# Designing an antibody Fv against a DUF3486 family protein

The target is a DUF3486 family protein from Hyphomicrobiales, and the sequence used may be a single domain of it.

Target sequence: MTLNIDDYDDYVDQDIRLIILRALAAEDNGAMHEGRLEIELKRFGYSKTREYIRNQLTFLEKTAGAVRNIVSGTVMVATIRKAGRAHLDRAQFLEGVKRPADPD

Starting Fv: VH: QVHLVQSGAEVKEPGSSVTVSCKASGGDFILHYYSWVRQAPGQGLEWMGGIFRLLKTVTSAQRFQGRVTFTADESTTTVYMDLSSLRSDDTAVYYCARGGLFVDDDDDEIRLRPIDSWGQGTLVTVSS VL: EIVMTQSPATLSLSSGERATLSCRASRSVSDYLAWYQQKPGQAPRLLIYDASKLATGFSARFAGSGSGTEFTLTISSLQSEDSAIYYCQQYFDDDLWTFGQGTKVEIK

This is the structural model for those sequences.
Amino acid sequence: MTLNIDDYDDYVDQDIRLIILRALAAEDNGAMHEGRLEIELKRFGYSKTREYIRNQLTFLEKTAGAVRNIVSGTVMVATIRKAGRAHLDRAQFLEGVKRPADPD
Amino acid sequence: QVHLVQSGAEVKEPGSSVTVSCKASGGDFILHYYSWVRQAPGQGLEWMGGIFRLLKTVTSAQRFQGRVTFTADESTTTVYMDLSSLRSDDTAVYYCARGGLFVDDDDDEIRLRPIDSWGQGTLVTVSS
Amino acid sequence: EIVMTQSPATLSLSSGERATLSCRASRSVSDYLAWYQQKPGQAPRLLIYDASKLATGFSARFAGSGSGTEFTLTISSLQSEDSAIYYCQQYFDDDLWTFGQGTKVEIK
């Protein structure tokens, strides 16, 4: 087998991070809790654990600077930041997040 | 579509207390800030404070310190304003209004903002 | 406390004219400024947020501008349904949101 599983896992992580940013940006408050994010990811064919989703939200906050995370009781809520919106608008790309497709 | 429906008008004696309720429907209750604004007859708008369940934040304008309490019931998606030690100049229409949050990227602070909906208002009359 | 001052107190114009409403803050509120429209017997409605962004459900005849301490609401072609009191409000200070005293817009 010549496939690199680490490259596939990196691709999946980066795709999920893009989906998360898009879901947040579509909300009037720019915010979504992890349970809603789980549902959004399932719509794209990704079935992921709560721990996995929290790990991606941590990456988006601490590494990418794209979101701010809030823990309320037992649930984590993410809210999109300016840098996350700039990535979606293709104004300034973030490392580790899949780039949004060029319209043309 | 968010609807904020408030409890009915009240007539109160000086020195008593009032509770005004505001039921939110059609939105993510815990993800929004619910503020209270009052308007005395013929006067402008006065912000009183509010509650944000996500952050467990309760803010009261200093002039109401010790007299106002904001609470929320997540199971009924209802917020409450309790105002005590009523006096005649507390006669007003009391509104609830929905707001939200944003991140101020200049200082990395979470801040509150207005978003959209107001309740229909609740007239509280304090007899003299 | 950030004091919000509106002018004029009353603006009386004919249908189709351009209305210009002013709002000044006692210190900078960045662009964290909202405008509300209130008709008699009704709750206020959010009209403009972030100084210049139009809220859902309002015509593009309404435009907000400004930043810092000076803000303007413009109604490009005044219509009868625009008769109302307009309030500005700062949300820069999360501990004390404050409103201007209002500008009443009347159609002659």

The site lay mostly on strands, comprising target A31, M32, H33, R68, I70, V71, S72, V77, T79 and I80. Target R36 and K82 in helices, and N29 and R81 in loops, completed it.

None of these antibodies was made or assayed, so every structure and binding effect below is computed.

H: and L: mark the heavy and light chains, and residues without a prefix belong to the target. A prefix covers all swaps joined to it by slashes. Numbering is sequential along each chain and follows no antibody scheme. Each round was built on, and compared with, the best design up to that point, called the baseline.

## 1. H:R98E/G100P/I110M

All three swaps fell in CDR-H3. H:R98 had formed a salt bridge with target D28, H:G100 had grazed N29, and H:I110 had packed against R68 and I70. Predicted binding under this combination was severely impaired, and the starting design remained the baseline.

No reliable pose emerged. Glutamate could have repelled target D28, and proline could have constrained the loop, but neither effect was separated from the methionine swap.

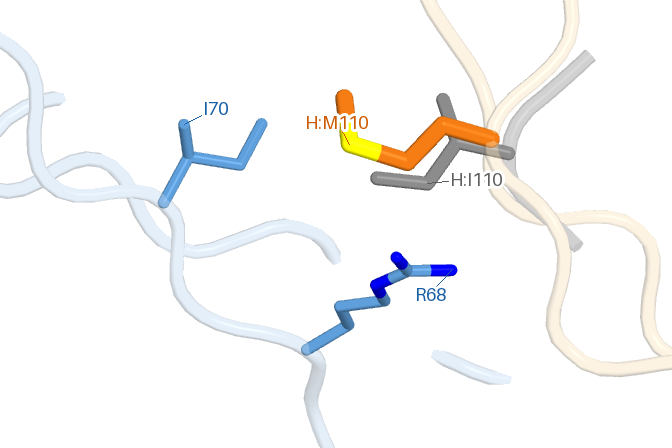
H:I110M beside target R68 and I70, with the old side chain gray, the new one orange and target residues blue. The close-ups each come from a single predicted structure, whose polar contacts are dashed; the text goes by what most predictions agree on, which may be fewer bonds.

## 2. H:L31D/R98Y/D105N

H:L31, in CDR-H1, had rested on target A31 and V77 and made a backbone hydrogen bond to N29. H:R98 had paired with target D28, while H:D105 had bridged to R81 and contacted K82. The variant was flagged as probably far looser than the baseline.

Its placement on the target was uncertain. The swaps removed both salt-bridging charges and put an acid against a nonpolar patch, any of which might have hurt.

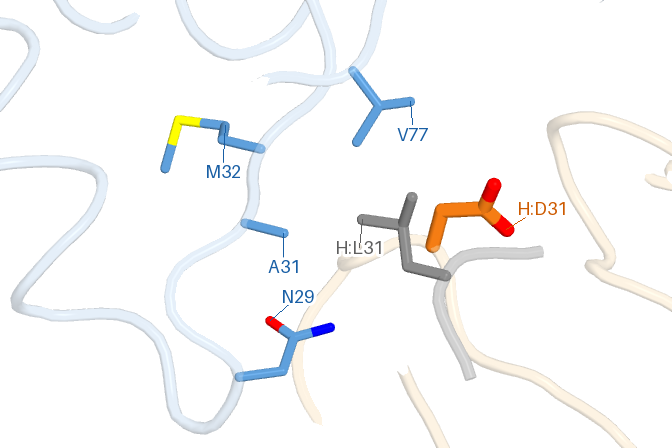
H:L31D with target N29, A31, M32 and V77.

## 3. H:G100Y

Tyrosine replaced the CDR-H3 glycine that had only brushed target N29. Introducing H:G100Y decreased the predicted affinity.

The complex could not be modelled with confidence. Glycine takes little room and permits unusual backbone angles, so it may have mattered to the loop despite making so little contact.

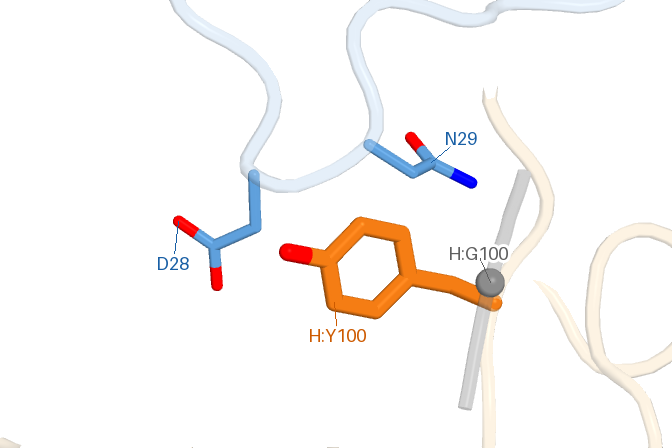
H:G100Y near target D28 and N29.

## 4. H:G100D

The same glycine at the edge of target N29 became aspartate. The modelled grip on the target loosened sharply.

Again there was no dependable pose. A small acid and a large aromatic had both fared poorly, suggesting a need for glycine's compactness or flexibility. The nearby target D28 may have added charge repulsion here.

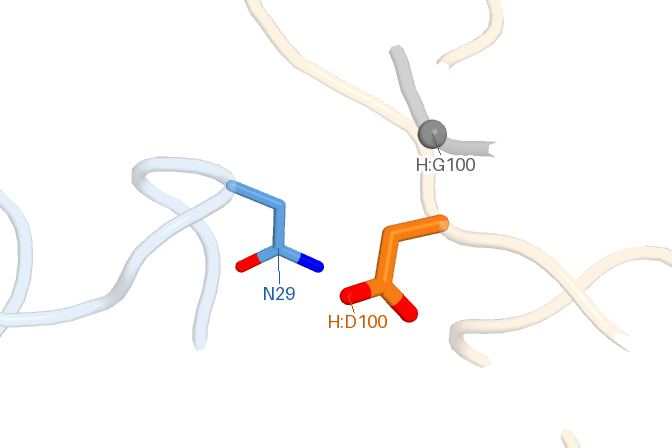
H:G100D beside target N29.

## 5. H:L31T/G100M/I115Y

H:L31 had contacted target N29, A31 and V77. In CDR-H3, H:G100 had lightly touched N29, and H:I115 had skimmed target D28 and N29. Binding under these swaps was predicted to be impaired.

No trustworthy contacts could be read. The result fitted the earlier losses on replacing H:G100, so it said little about the threonine or tyrosine individually.

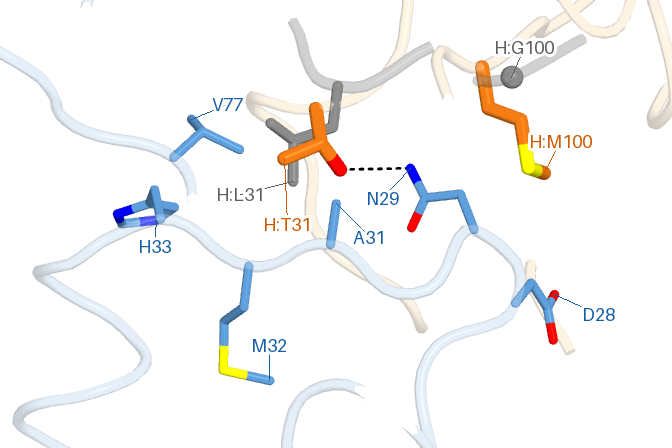
H:L31T and H:G100M with target D28, N29, A31, M32, H33 and V77.

## 6. H:L54F/R98N/I115V

H:L54, in CDR-H2, had packed on target V77 and hydrogen-bonded through the backbone to S72. H:R98 had supplied the salt bridge to target D28, which H:I115 had barely reached. This set was flagged as probably looser than the baseline, which was still the starting design.

The pose was unresolved. Crowding by the new ring and loss of the arginine's charge were both plausible causes, but no swap was isolated.

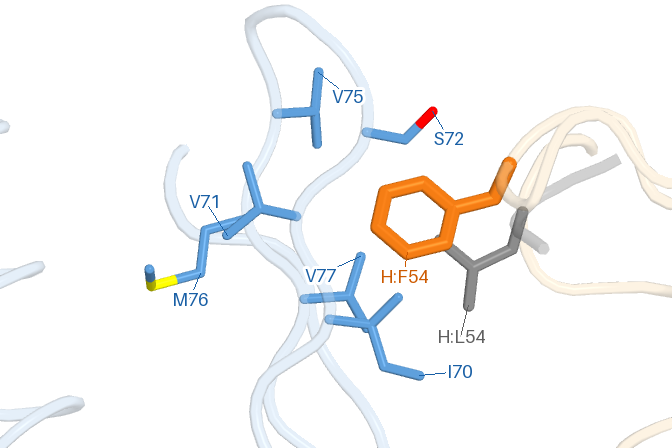
H:L54F against target I70, V71, S72 and V77.

## 7. H:K56D/L101P/D104L

H:L101, in CDR-H3, had packed on target T79 and made a backbone hydrogen bond to N29. Neither H:K56 in CDR-H2 nor H:D104 in CDR-H3 had held a steady target contact. Introducing the three swaps increased the predicted affinity, and all were carried into the new baseline.

The pose shifted. H:P101 lay against N29, H:L104 packed on T79 and R81, and H:D56 stayed clear of the target. New hydrogen bonds linked H:D28 to H33 and, through the backbone, H:R53 to S72 and H:F102 to N29. The H:L31 bond to N29, the H:L54 bond to S72 and the H:R98 bridge to target D28 disappeared.

Proline may have set the loop's shape while leucine took over the packing on T79, although the gain could be credited only to the whole set.

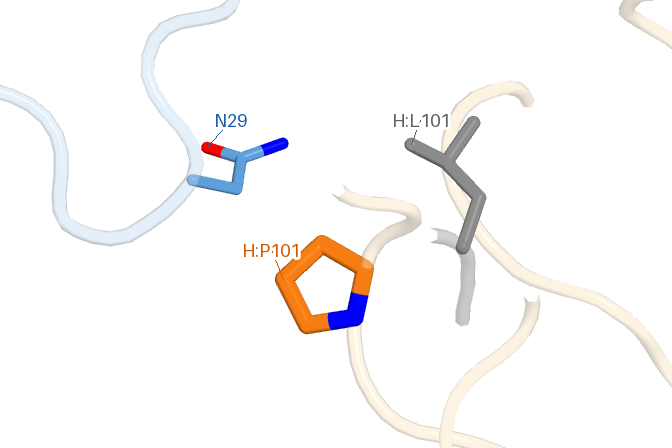
H:L101P beside target N29, with the old binder laid onto the new pose.

## 8. H:D108E

In the shifted pose, H:D108 of CDR-H3 had packed against target R81 and formed a salt bridge with it. The computed grip of the H:D108E variant tightened, and it became the baseline.

Glutamate kept those contacts, added packing on K82 and hydrogen-bonded to the K82 backbone. Its extra methylene probably let the same charge reach further into this basic patch. Elsewhere, H:D28 exchanged its bond to H33 for a salt bridge with R36, H:L54 recovered its backbone bond to S72, and H:L104 lost touch with R81.

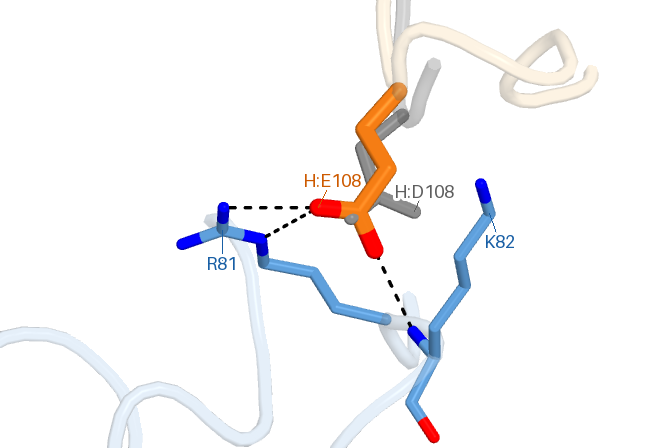
H:D108E with target R81 and K82.

## 9. H:V103E

H:V103, in CDR-H3, had been packing against target N29. Predicted binding under H:V103E was impaired, so valine stayed.

Glutamate still packed on N29, leaving no obvious explanation in the contacts. It gained no salt bridge, and may have paid for partly burying a charge without a partner.

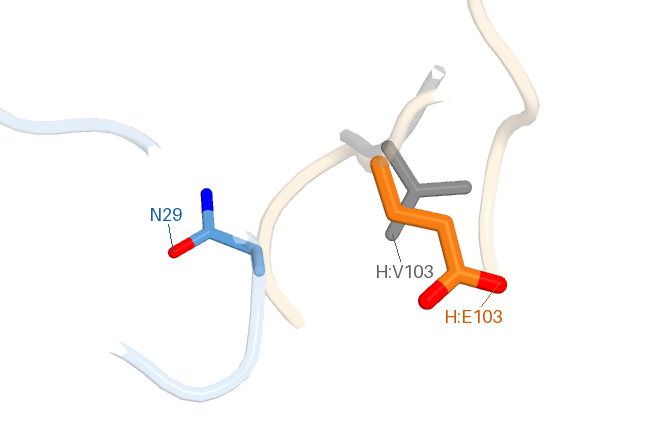
H:V103E against target N29.

## 10. H:L31Y/L54F/E109I

H:L31 had touched target V77, while H:L54 had packed on I70 and V77 and bonded to S72 through the backbone. H:E109, in CDR-H3, had formed a salt bridge with R68. The combination was flagged as probably much looser than the baseline.

No convincing pose was found. Isoleucine could not replace the charge pairing, and two new rings near V77 may have crowded each other. Their separate costs remained unknown.

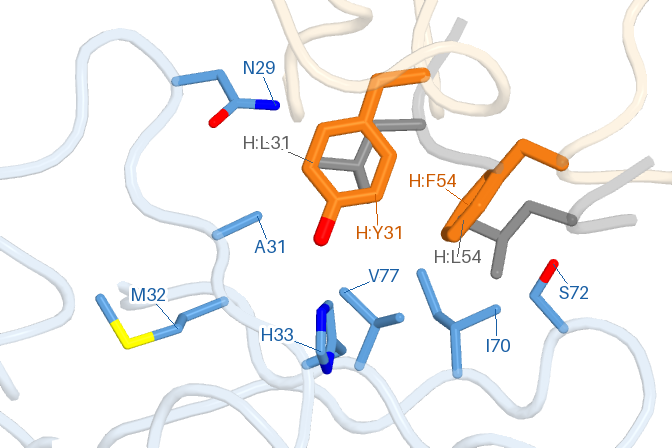
H:L54F and H:L31Y with target N29, A31, M32, H33, I70, S72 and V77.

## 11. H:F102W

H:F102 of CDR-H3 had covered target A31, I70, V77 and T79, with a backbone hydrogen bond to N29. Introducing tryptophan lowered the expected affinity, and the baseline stood.

H:W102 retained the hydrogen bond and the packing on A31, I70 and T79, but both it and H:L31 lost contact with V77. The larger ring system apparently fitted this largely nonpolar patch less well and disturbed a neighbor.

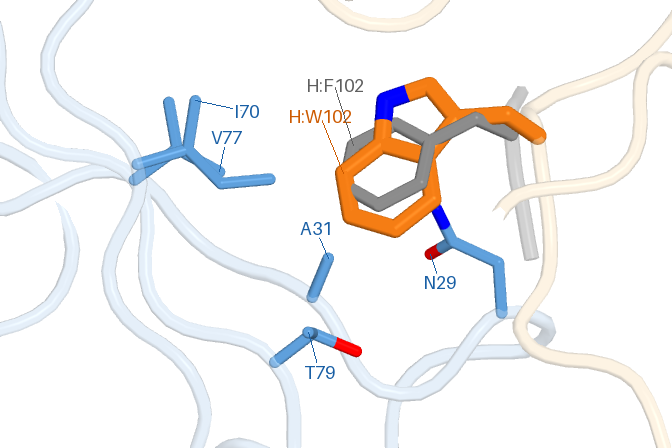
H:F102W with target N29, A31, I70, V77 and T79.

## 12. H:F102L

The same phenylalanine, bonded to target N29 and spanning A31, I70, V77 and T79, became leucine. The predicted grip loosened.

H:L102 kept the backbone bond and still met I70 and T79, but no longer reached A31 or V77. With both larger and smaller hydrophobic residues falling short, phenylalanine appeared to have the best-matched size and shape.

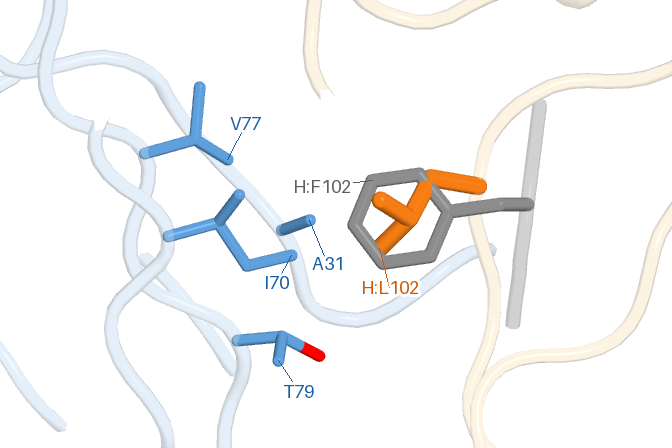
H:F102L over target A31, I70, V77 and T79.

## 13. H:L54Y

H:L54 had sat against target I70 and V77, next to its backbone bond with S72. Binding under H:L54Y was predicted to be heavily impaired.

The model gave no secure placement. This single swap suggested that an aromatic ring was too bulky or too rigid here, consistent with the losses in both combinations containing H:L54F.

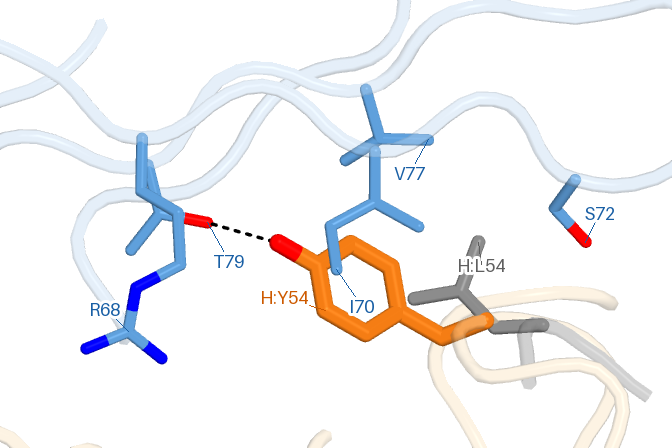
H:L54Y near target R68, I70, S72, V77 and T79.

## 14. H:I110A

H:I110, in CDR-H3, had packed on target R68 and I70. H:I110A was flagged as probably far looser than the baseline.

No pose could be trusted. Alanine was presumably too short to cover I70 and the aliphatic stem of R68. The earlier methionine variant had also lost, though among other swaps, so a specific need for branching was not established.

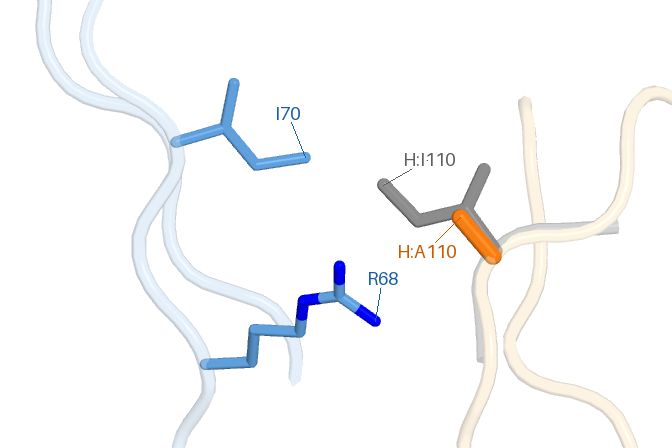
H:I110A beside target R68 and I70.

## 15. H:D28Y/P101Q/D106Y

H:D28, in CDR-H1, had formed a salt bridge with target R36. In CDR-H3, H:P101 had packed on N29, and H:D106 had made a backbone hydrogen bond to K82. Introducing these swaps reduced the computed affinity, and none was kept.

H:Y28 packed on H33 without the R36 bridge, H:Q101 kept its packing and added a hydrogen bond to N29, and H:Y106 retained the bond to K82. Losing the charge pair or proline's rigidity may have outweighed the new contacts, but the effects could not be separated.

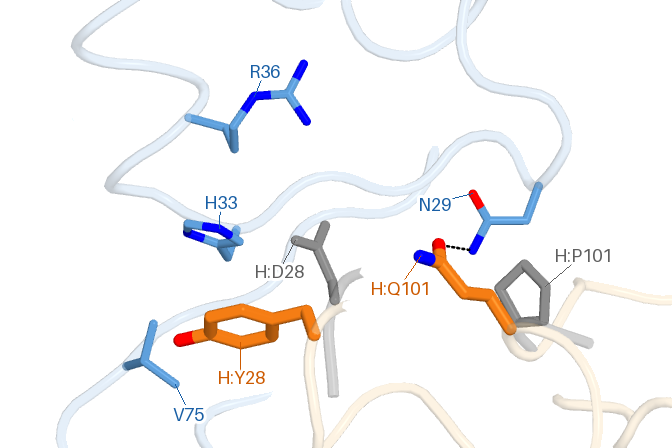
H:D28Y and H:P101Q with target N29, H33, R36 and V75.

## 16. H:L31F

In the baseline, H:L31 of CDR-H1 had packed only on target V77. The modelled grip of the H:L31F variant tightened, and the swap was carried forward.

H:F31 reached A31 and M32 as well as V77, while H:F102 gave up its own V77 contact. The broader ring probably covered this hydrophobic surface more fully. Aspartate, threonine and tyrosine had appeared here only in losing combinations, so their individual effects were unknown.

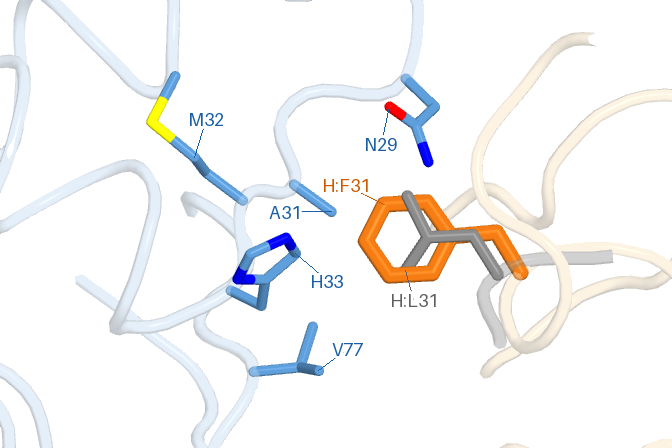
H:L31F with target N29, A31, M32, H33 and V77.

## 17. H:R111K

H:R111, in CDR-H3, had made no lasting contact with the target. Predicted binding under H:R111K was essentially preserved, and the baseline kept its arginine.

Lysine made no steady contact either, as might be expected when one positive residue replaces another away from the target.

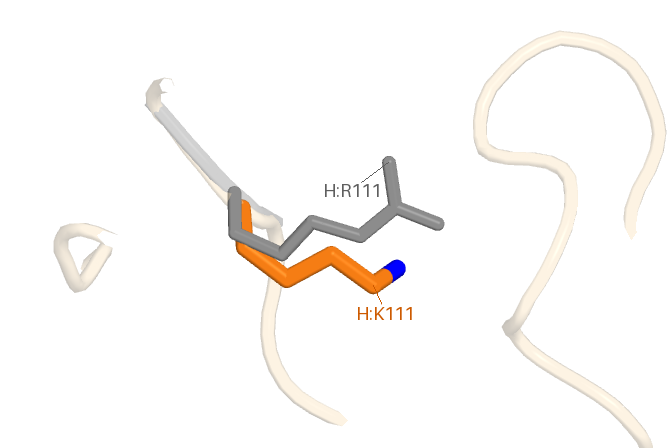
H:R111K, with no target residue close enough to be drawn.

## The final design and what the target wants

The best design was the baseline from round 16, carrying H:L31F/K56D/L101P/D104L/D108E. It was predicted to bind far better than the starting Fv, and its interface was modelled with confidence.

Final Fv: VH: QVHLVQSGAEVKEPGSSVTVSCKASGGDFIFHYYSWVRQAPGQGLEWMGGIFRLLDTVTSAQRFQGRVTFTADESTTTVYMDLSSLRSDDTAVYYCARGGPFVLDDDEEIRLRPIDSWGQGTLVTVSS VL: EIVMTQSPATLSLSSGERATLSCRASRSVSDYLAWYQQKPGQAPRLLIYDASKLATGFSARFAGSGSGTEFTLTISSLQSEDSAIYYCQQYFDDDLWTFGQGTKVEIK

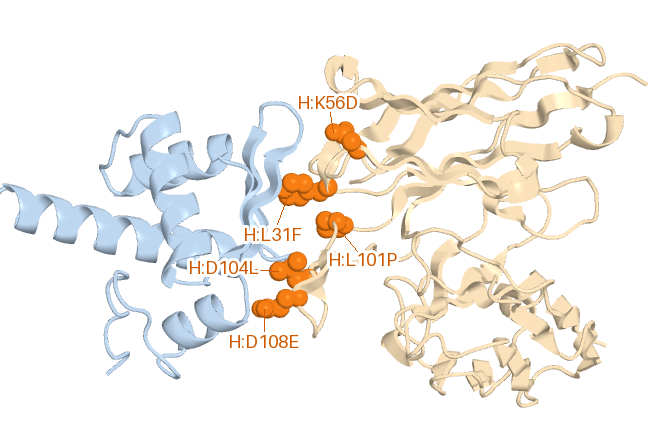
The whole final complex, with the target pale blue, the binder pale orange and side chains that differ from the start as orange spheres.

The predictions favored closely fitted hydrophobic side chains on the target's strands, all supplied by the heavy chain. H:F31 covered A31, M32 and V77, H:F102 covered A31, I70 and T79, H:L54 met I70 and V77, and H:I110 met R68 and I70. Single swaps supported each of these choices. H:P101 against N29 and H:L104 against T79 were supported only as part of a set, together with the non-contacting H:D56.

At the target's basic edge, the predictions favored acids with enough reach. Glutamate outperformed aspartate at H:108, engaging R81 and K82, and H:E109 paired with R68. Backbone hydrogen bonds from H:R53 and H:L54 to S72, H:F102 to N29, H:D106 to K82 and H:E108 to R68 completed the interface.

The predictions argued against replacing H:G100, at least in the starting design, and against tyrosine at H:54, alanine at H:110, glutamate in place of H:V103, and either tryptophan or leucine at H:102. Overall they favored bulk matched to each position, with negative charge placed where the target offered a positive partner.